# Editing a minibinder against homeodomain-interacting protein kinase 1-like

## The starting design

The starting design was a 66-residue minibinder modelled against homeodomain-interacting protein kinase 1-like from Thalassophryne amazonica, possibly a single domain of that protein.

Target sequence: MNFEPLPTSNLHAVVQQMATALLHLETLGVIHCDIKPQNIMVVDNIQQPLKVKLTDFGLAQHISEPPSFAGTLCYQAPEVFLGLAYSEEIDMWSLGVSMAELALGVSLYPGDHSYDIMKFIVDTQGLPPDYLLRLGPETSHYFNRRRIDGHDTWTLKTPALVQMETGHKFCDTRQVMLTSLEDIMQYF

Starting binder: MKEFNSPEEALEYFRRYWRKAYAKTKFPGKTWDDLTEEEREELEEEMKERLTMHELIVFKLFNPPQ

Co-folded model of the target and the binder:
């Protein structure tokens, strides 16, 4: 899903208005669960600053409900892939990925398979926090665990290993090759 | 409705939001206010790693290239 990068002034308006939306959801105890650029709708493009709203609450959950693990892969937080009992933080992750996409004009983590997206996350941000890896029921689908002197060391499975174990062939369709999140700055 | 007037204000909101969510996930049954100083320091370090994308975008939007 490609589009032209949003101008800086419009990005400012979108970030500010989406942060406001997340604040409101927090007060209601609601997780949207599917934040992505397609669900950030332009309401009126003649106002300054640009006016947008968050839409499509079809997957939204109250924080007291069990996780559904539904949503759009490209925007999902690592906790979701790891099978953790996540909370509101997944919307913040999805907003960050969405804002990066609006800034770049291309998907940050394009893919149809959770391993590919996890690899892109690790390539740009490094390993998820250790406690997520230790507690995640699905962690072993993505990471090797090596215990040395009572200390866990985690490494991402190689594409070759994943292909051998699952048959999935790693697919990299990224149009922007980032080795760190700081690399995004060169596109502003 | 609350609006943000500076990048520092928006960034502090994101950090506060993460603190609340992460405390609940990492320490079930606790909130940020229930944590020891050591537990808070641990979360702040981990939170920094998770917020970098938001920090870069928010900072850039309020401080355009020179």
């Amino acid at each position: 899903m490609n589009f032209e990068p949003l101008p800086t002034s419009n990005l400012h308006a979108v970030v500010q208005q989406m942060a406001t939306a997340l604040l409101h959801l927090e007060t209601l105890g609601v997780i949207h669960c599917d934040i992505k650029p397609q669900n950030i709708m332009v309401v009126d493009n003649i106002q300054q600053p640009l006016k947008v709203k968050l839409t499509d609450f079809g997957l939204a959950q109250h924080i007291s409900e069990p996780p559904s693990f539904a949503g759009t892969l490209c925007y999902q937080a690592p906790e979701v892939f790891l099978g953790l009992a996540y909370s509101e933080e997944i919307d913040m992750w999805s907003l960050g990925v969405s804002m990066a996409e609006l800034a770049l004009g291309v998907s940050l983590y394009p893919g149809d398979h959770s391993y590919d997206i996890m690899k892109f996350i690790v390539d740009t941000q490094g390993l998820p926090p250790d406690y997520l890896l230790r507690l995640g029921p699905e962690t072993s689908h993505y990471f090797n665990r090596r215990r040395i002197d009572g200390h866990d060391t985690w490494t991402l499975k190689t594409p070759a290993l994943v292909q051998m174990e699952t048959g999935h062939k790693f697919c990299d369709t990224r149009q922007v090759m980032l080795t760190s999140l700081e690399d995004i700055m060169q596109y502003f | 409705m609350k609006e943000f007037n500076s990048p520092e204000e928006a960034l502090e909101y994101f950090r506060r939001y993460w603190r609340k969510a992460y405390a609940k996930t990492k320490f079930p049954g606790k909130t940020w206010d229930d944590l020891t100083e050591e537990e808070r320091e641990e979360l702040e370090e981990e939170m920094k790693e998770r917020l970098t994308m938001h920090e870069l975008i928010v900072f850039k939007l309020f401080n355009p290239p020179q």

The binder lay across a mostly helical surface. Its N-terminal loop met target Ala19, Leu23 and His24, while helix 1 gathered Phe14, Tyr17 and Trp18 around target Met92. Helix 3 placed Met53 and His54 against target Gly96 and ran on toward target His12 and Phe188.

All structures, and every gain, loss or preservation of binding, were computed rather than measured. Edits came in pairs, so explanations involving a single residue are inferences.

## Round 1: K60S/F62Q

K60S/F62Q reduced predicted binding, and the model could not place the variant reliably. In binder helix 3, Lys60 had rested against target Met185 and Phe188, and Phe62 against target His12. Serine lacks lysine's long carbon chain and glutamine has no ring, so both may have given up packing surface. The start remained the running best.

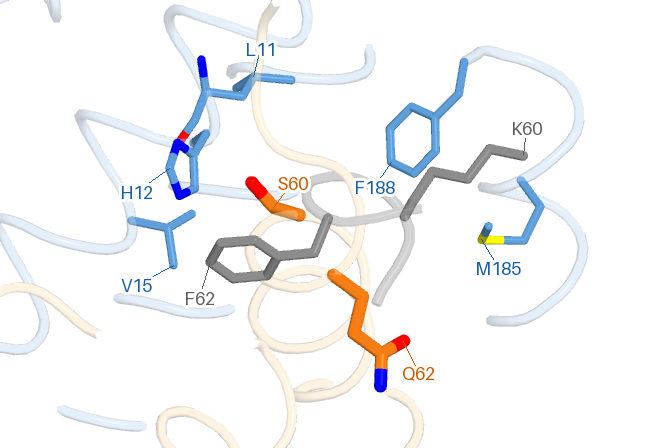
K60S/F62Q is overlaid on the earlier pose, with old side chains in gray, new ones in orange, and target residues including His12, Met185 and Phe188 in blue. Each close-up shows one of several predicted models, with close polar atoms joined by dashes; the text follows the consensus of the predictions, so the two can differ.

## Round 2: M53H/L56K

With M53H/L56K, predicted affinity decreased sharply, and the pair was dropped. In helix 3, Met53 had covered target Gly96, Val97, Ala100 and Leu181, and binder Leu56 had touched target Leu181, Glu182 and Met185. No dependable binding arrangement emerged, but a polar ring and a charged amine plausibly suited this largely nonpolar patch poorly.

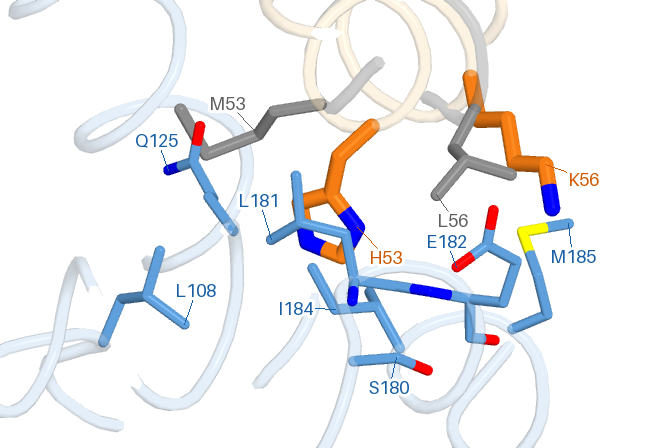
M53H/L56K is laid onto the earlier pose near target Leu181, Glu182 and Met185.

## Round 3: E49Q/I57N

E49Q/I57N made the design less likely to bind, by the model, and left its position uncertain. Glu49 in binder helix 2 had only grazed target Gln125, whereas Ile57 in helix 3 had sat against target Met99 and Ala100. Burying asparagine's amide there without hydrogen-bond partners seemed the likelier cost. Neither edit was kept.

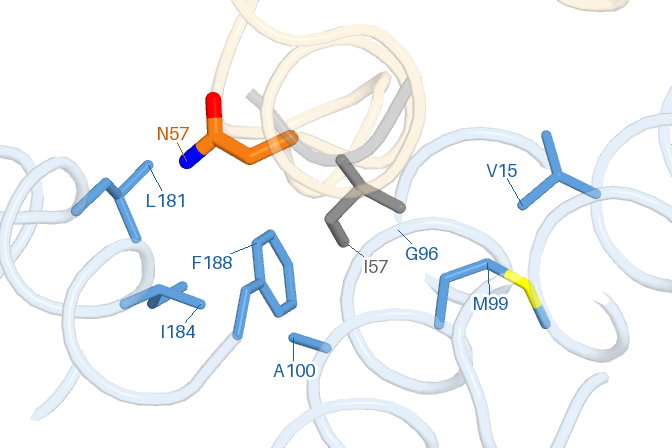
I57N is superimposed on the earlier pose beside target Gly96, Met99 and Ala100.

## Round 4: Y13F/H54L

Predicted binding improved with Y13F/H54L, which became the running best. His54 in helix 3 had touched target Met92 and Gly96 and hydrogen-bonded to the Met92 backbone. Leucine gave up that bond, kept both neighbours and added target Leu95. In helix 1, Phe13 retained tyrosine's contact with target Leu23 and also reached Ala19.

Both edits removed polar atoms from beside nonpolar surfaces, which may have made burial cheaper. Binder Arg16 also gained a salt bridge to target Glu26, so the benefit could not be traced to one residue.

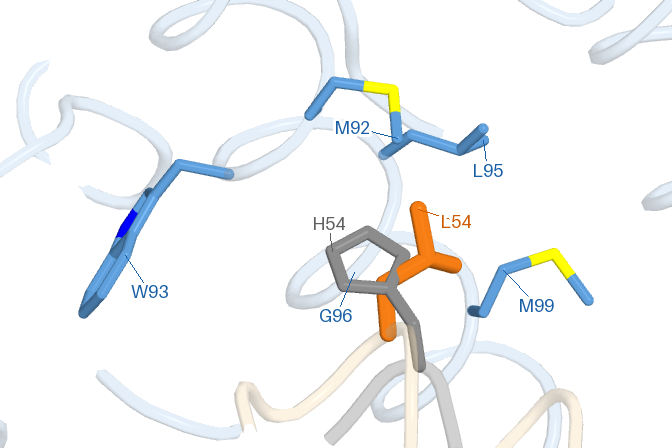
H54L is shown with target Met92, Leu95 and Gly96.

## Round 5: Y22F/F62I

The modelled interface deteriorated with Y22F/F62I, and the pair was set aside. Tyr22 in helix 1 had leaned on target Tyr131, which phenylalanine only brushed. In helix 3, Phe62 had spanned target His12 and Gln16, but isoleucine reached only His12. Thinner packing at either site could explain the decline.

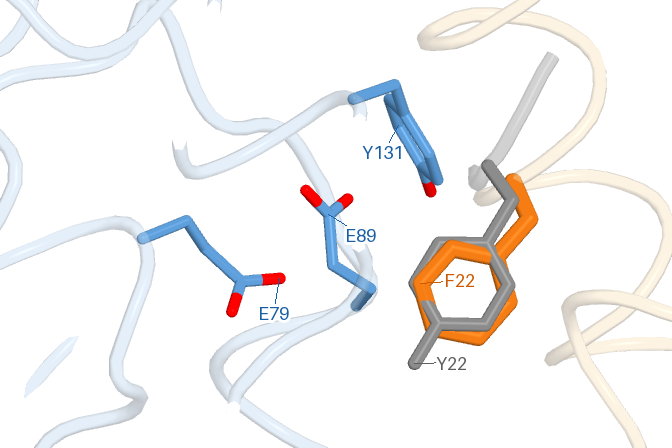
Y22F appears near target Glu79, Glu89 and Tyr131.

## Round 6: L54A/K60E

L54A/K60E greatly reduced predicted binding and yielded no trustworthy placement. Both edits lay in helix 3. Alanine removed most of the side chain that had covered target Met92, Leu95 and Gly96, while glutamate put a shorter, negative side chain where Lys60 had met target Phe188. Either could have weakened the helix's hold, and neither was retained.

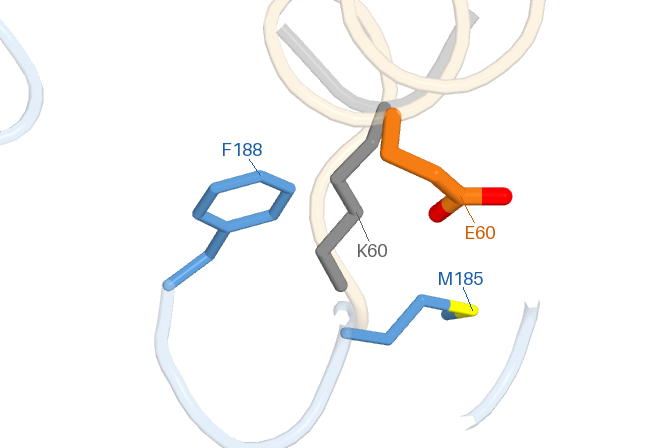
K60E is drawn beside target Met185 and Phe188.

## Round 7: M53P/L54P

Predicted affinity decreased with M53P/L54P, so the running best stood. Binder Met53 had reached target Gly96, Val97, Leu108, Gln125 and Leu181, whereas proline met only Trp93 and Leu181. At binder position 54, proline exchanged target Leu95 for Trp93. Proline has little reach and constrains the backbone, so a pair probably fitted this part of helix 3 less closely to the target.

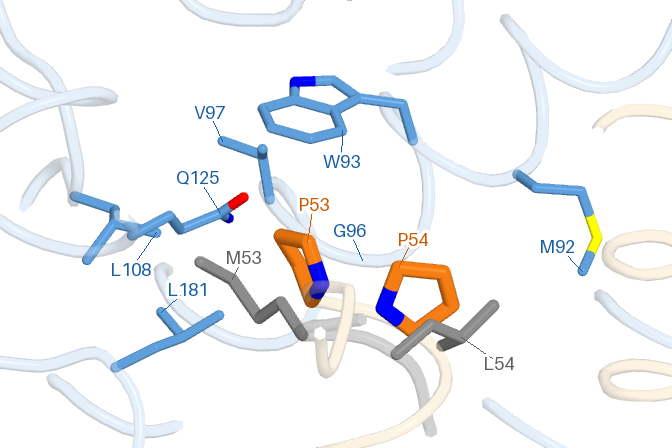
M53P/L54P is shown among target Met92, Trp93, Gly96, Leu108 and Leu181.

## Round 8: K20Y/E46M

By the model, K20Y/E46M was far less likely to bind, and it was discarded. Lys20 in helix 1 had formed a salt bridge with target Glu26, and Glu46 in helix 2 had touched target Tyr131. Tyrosine cannot supply lysine's positive charge, although without a reliable structure for the variant the cause stayed open.

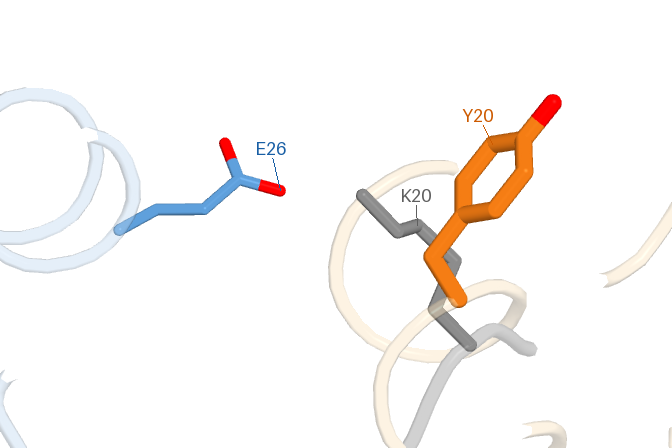
K20Y appears with target Glu26.

## Round 9: Y17L/L56F

Y17L/L56F left predicted binding essentially unchanged. In helix 1, Leu17 kept target Glu26 and Met92 but lost tyrosine's contacts with Leu22 and Glu88. In helix 3, Phe56 kept target Leu181 and Met185 and added Glu182 and Ile184. The effects may have cancelled, or both sites may have been tolerant. The running best stayed in place.

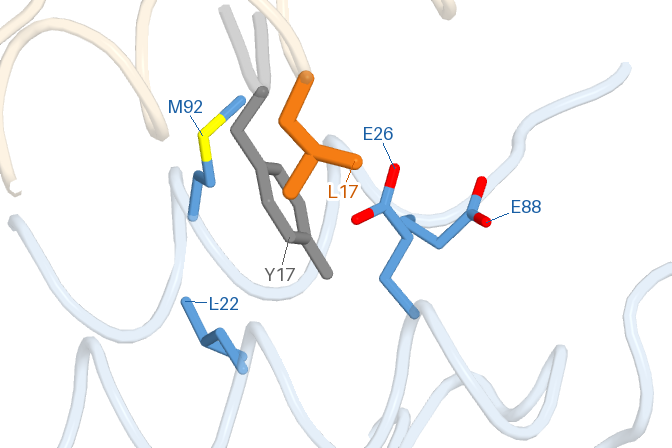
Y17L is shown against target Leu22, Glu26, Glu88 and Met92.

## Round 10: F4I/L56M

With F4I/L56M, predicted affinity increased greatly, and both edits were carried forward. In the binder's N-terminal loop, Phe4 had touched target Gln16 and Ala19. Isoleucine instead lay against target Ala19, Thr20 and Leu23 and made a backbone hydrogen bond to Thr20. Binder Lys2 moved its backbone hydrogen bond from target Thr20 to His24, and binder Glu3 picked up contact with Thr20.

In helix 3, Met56 touched target Leu181 and Met185 just as leucine had. The contacts suggested that the smaller, branched isoleucine let the loop settle along the target helix, though methionine may also have contributed.

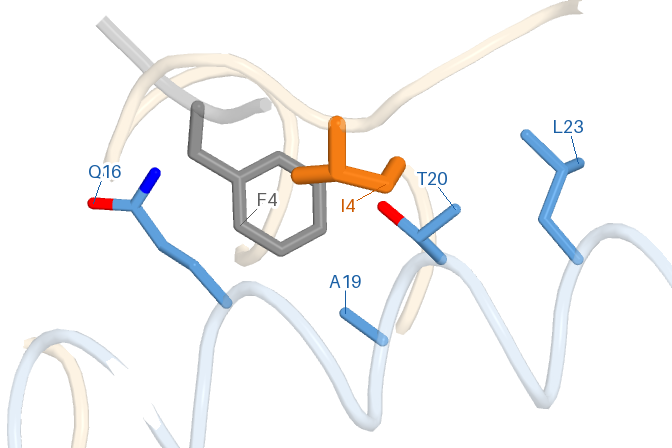
F4I is shown near target Gln16, Ala19, Thr20 and Leu23, with the old binder laid onto the new pose.

## Round 11: F13L/Y22W

The modelled interface held about level with F13L/Y22W, and these helix 1 edits were not adopted. Leu13 preserved the contacts with target Leu22 and Leu23 and added Glu26, while binder Trp22 took over tyrosine's contact with target Tyr131. Elsewhere, binder Lys24 lost its polar links to target Ser87 and Glu88. Nonpolar bulk apparently sufficed at position 13, even without a ring.

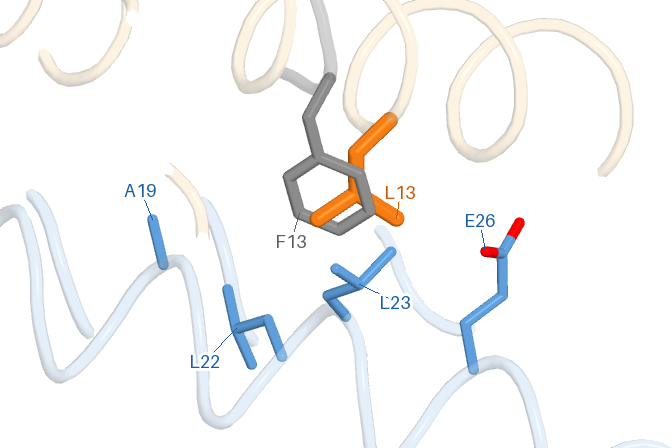
F13L is drawn with target Ala19, Leu22, Leu23 and Glu26.

## Round 12: I57V/L61K

I57V/L61K caused a large decrease in predicted affinity and was rejected. In helix 3, Ile57 had bridged target Gly96, Met185 and Phe188, but the shorter valine touched only Met99. Binder Leu61 had nestled among target Leu11, His12 and Phe188, with a backbone hydrogen bond to His12. Lysine merely skimmed target Met185, perhaps because its charge was costly to bury in leucine's place.

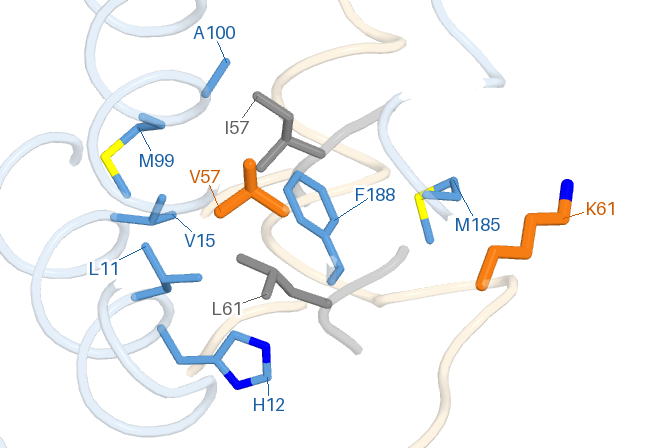
I57V/L61K appears among target Leu11, His12, Met99, Met185 and Phe188.

## Round 13: L61R/F62Y

Predicted binding was much reduced by L61R/F62Y, and the running best stood. In helix 3, Arg61 hydrogen-bonded to target Thr8 but abandoned leucine's contacts with Leu11, His12 and Phe188. Binder Tyr62 found no lasting partner, whereas phenylalanine had covered target His12 and Gln16. The new hydrogen bond apparently could not repay the lost packing.

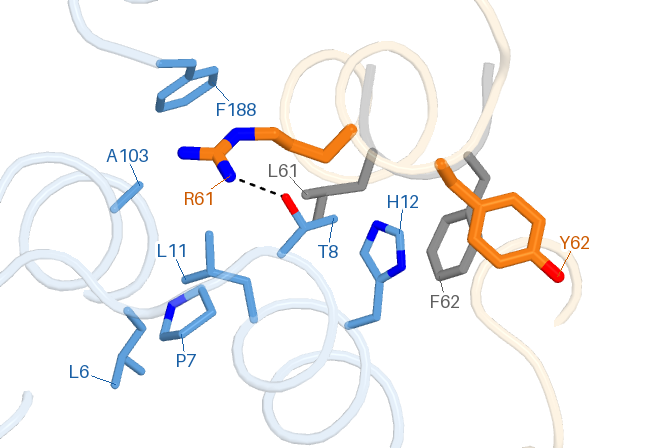
L61R/F62Y is shown near target Thr8, Leu11, His12 and Phe188.

## Round 14: R50F/L54F

R50F/L54F was less likely to bind, by the model, and was not kept. In the loop before helix 3, Arg50 had touched target Pro129, and phenylalanine extended this to Pro78, Trp93, Leu127 and Pro128. In the helix itself, Phe54 kept target Met92 and Gly96 but lost Leu95. Its ring may have fitted less well than leucine, and broader contact at position 50 did not ensure a net gain.

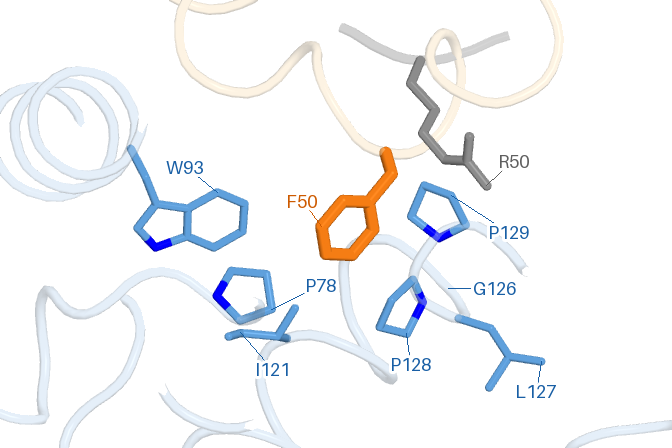
R50F is drawn near target Pro78, Trp93, Leu127, Pro128 and Pro129, with the old binder overlaid on the new pose.

## Round 15: Y17V/F59R

Predicted affinity stayed about the same with Y17V/F59R, leaving the running best in place. In helix 1, Val17 retained target Glu88 and Met92 and traded Glu26 for Glu89. Position 59 in helix 3 made no persistent target contact with either side chain. Together with round 9, this suggested that binder position 17 did not require a ring.

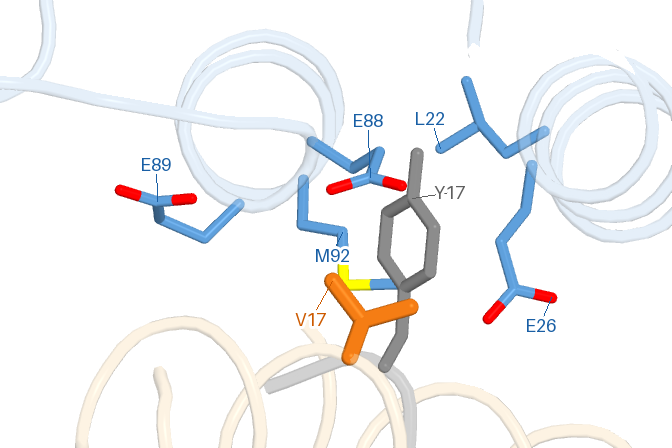
Y17V appears beside target Glu26, Glu88, Glu89 and Met92.

## Round 16: I4Y/L54F

The modelled interface deteriorated severely with I4Y/L54F, and both edits were dropped. Binder Tyr4 still touched target Ala19, Thr20 and Leu23, but the loop lost its backbone hydrogen bonds to Thr20 and His24. In helix 3, Phe54 kept leucine's partners. The bulky tyrosine may have unseated the loop, although L54F had also accompanied the decline in round 14.

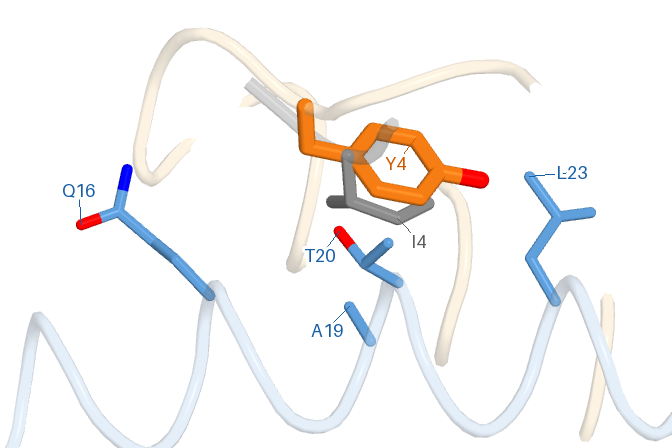
I4Y is shown against target Gln16, Ala19, Thr20 and Leu23.

## Round 17: T52L/M53Y

T52L/M53Y strongly reduced predicted binding and was not carried forward. Binder loop residue Thr52 had rested on target Met92, whereas leucine only grazed Leu181. In helix 3, Tyr53 lost methionine's contact with target Ile184 but added Trp93, Gln125 and a hydrogen bond to the Val97 backbone. Binder Leu54 lost target Leu95, possibly through crowding, but the contacts did not readily explain so large a decline.

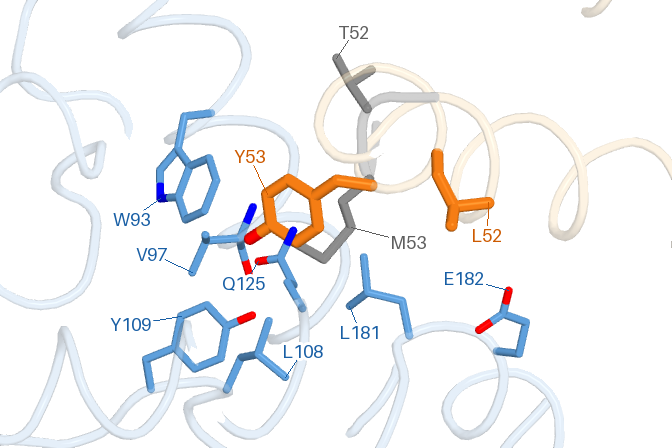
T52L/M53Y is drawn among target Trp93, Val97, Leu108, Gln125 and Leu181.

## The final design: F4I/Y13F/H54L/L56M

The overall best combined the edits of rounds 4 and 10. Its predicted binding was greatly improved over the start, and its interface was modelled with confidence.

Final binder: MKEINSPEEALEFFRRYWRKAYAKTKFPGKTWDDLTEEEREELEEEMKERLTMLEMIVFKLFNPPQ

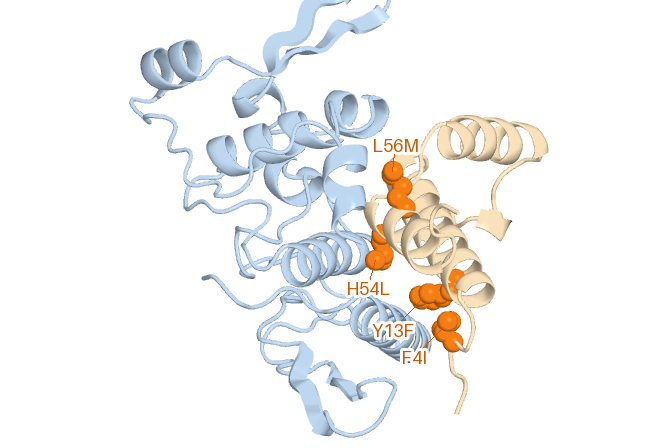
The final complex shows the target in pale blue and the binder in pale orange, with the F4I/Y13F/H54L/L56M side chains as orange spheres.

## What this target wants from a binder

Within the limits of paired edits, the predictions favored a closely fitted nonpolar face on helix 3. Flexible Met53 reached target Val97, Leu108 and Leu181, and binder Leu54 covered target Met92, Leu95 and Gly96. Binder Ile57, Lys60 and Leu61 gathered around target Phe188, while binder Phe62 lay over target His12 and Gln16.

In the N-terminal loop, they favored branched Ile4, with backbone hydrogen bonds from the loop to target Thr20 and His24. Helix 1 supplied a nonpolar residue at 13 beside target Leu22 and Leu23, unedited Phe14 and Trp18 on target Met92, and positive side chains facing target Glu26 and Glu88. Binder positions 13, 17 and 56 appeared to accept several hydrophobic shapes.

The predictions argued against polar or charged replacements at binder positions 53, 56, 57 and 61, against alanine, proline or phenylalanine at 54, and against an aromatic ring at 4. Every pair that replaced binder Lys20, Lys60 or Phe62 also reduced predicted binding, which favored keeping those residues.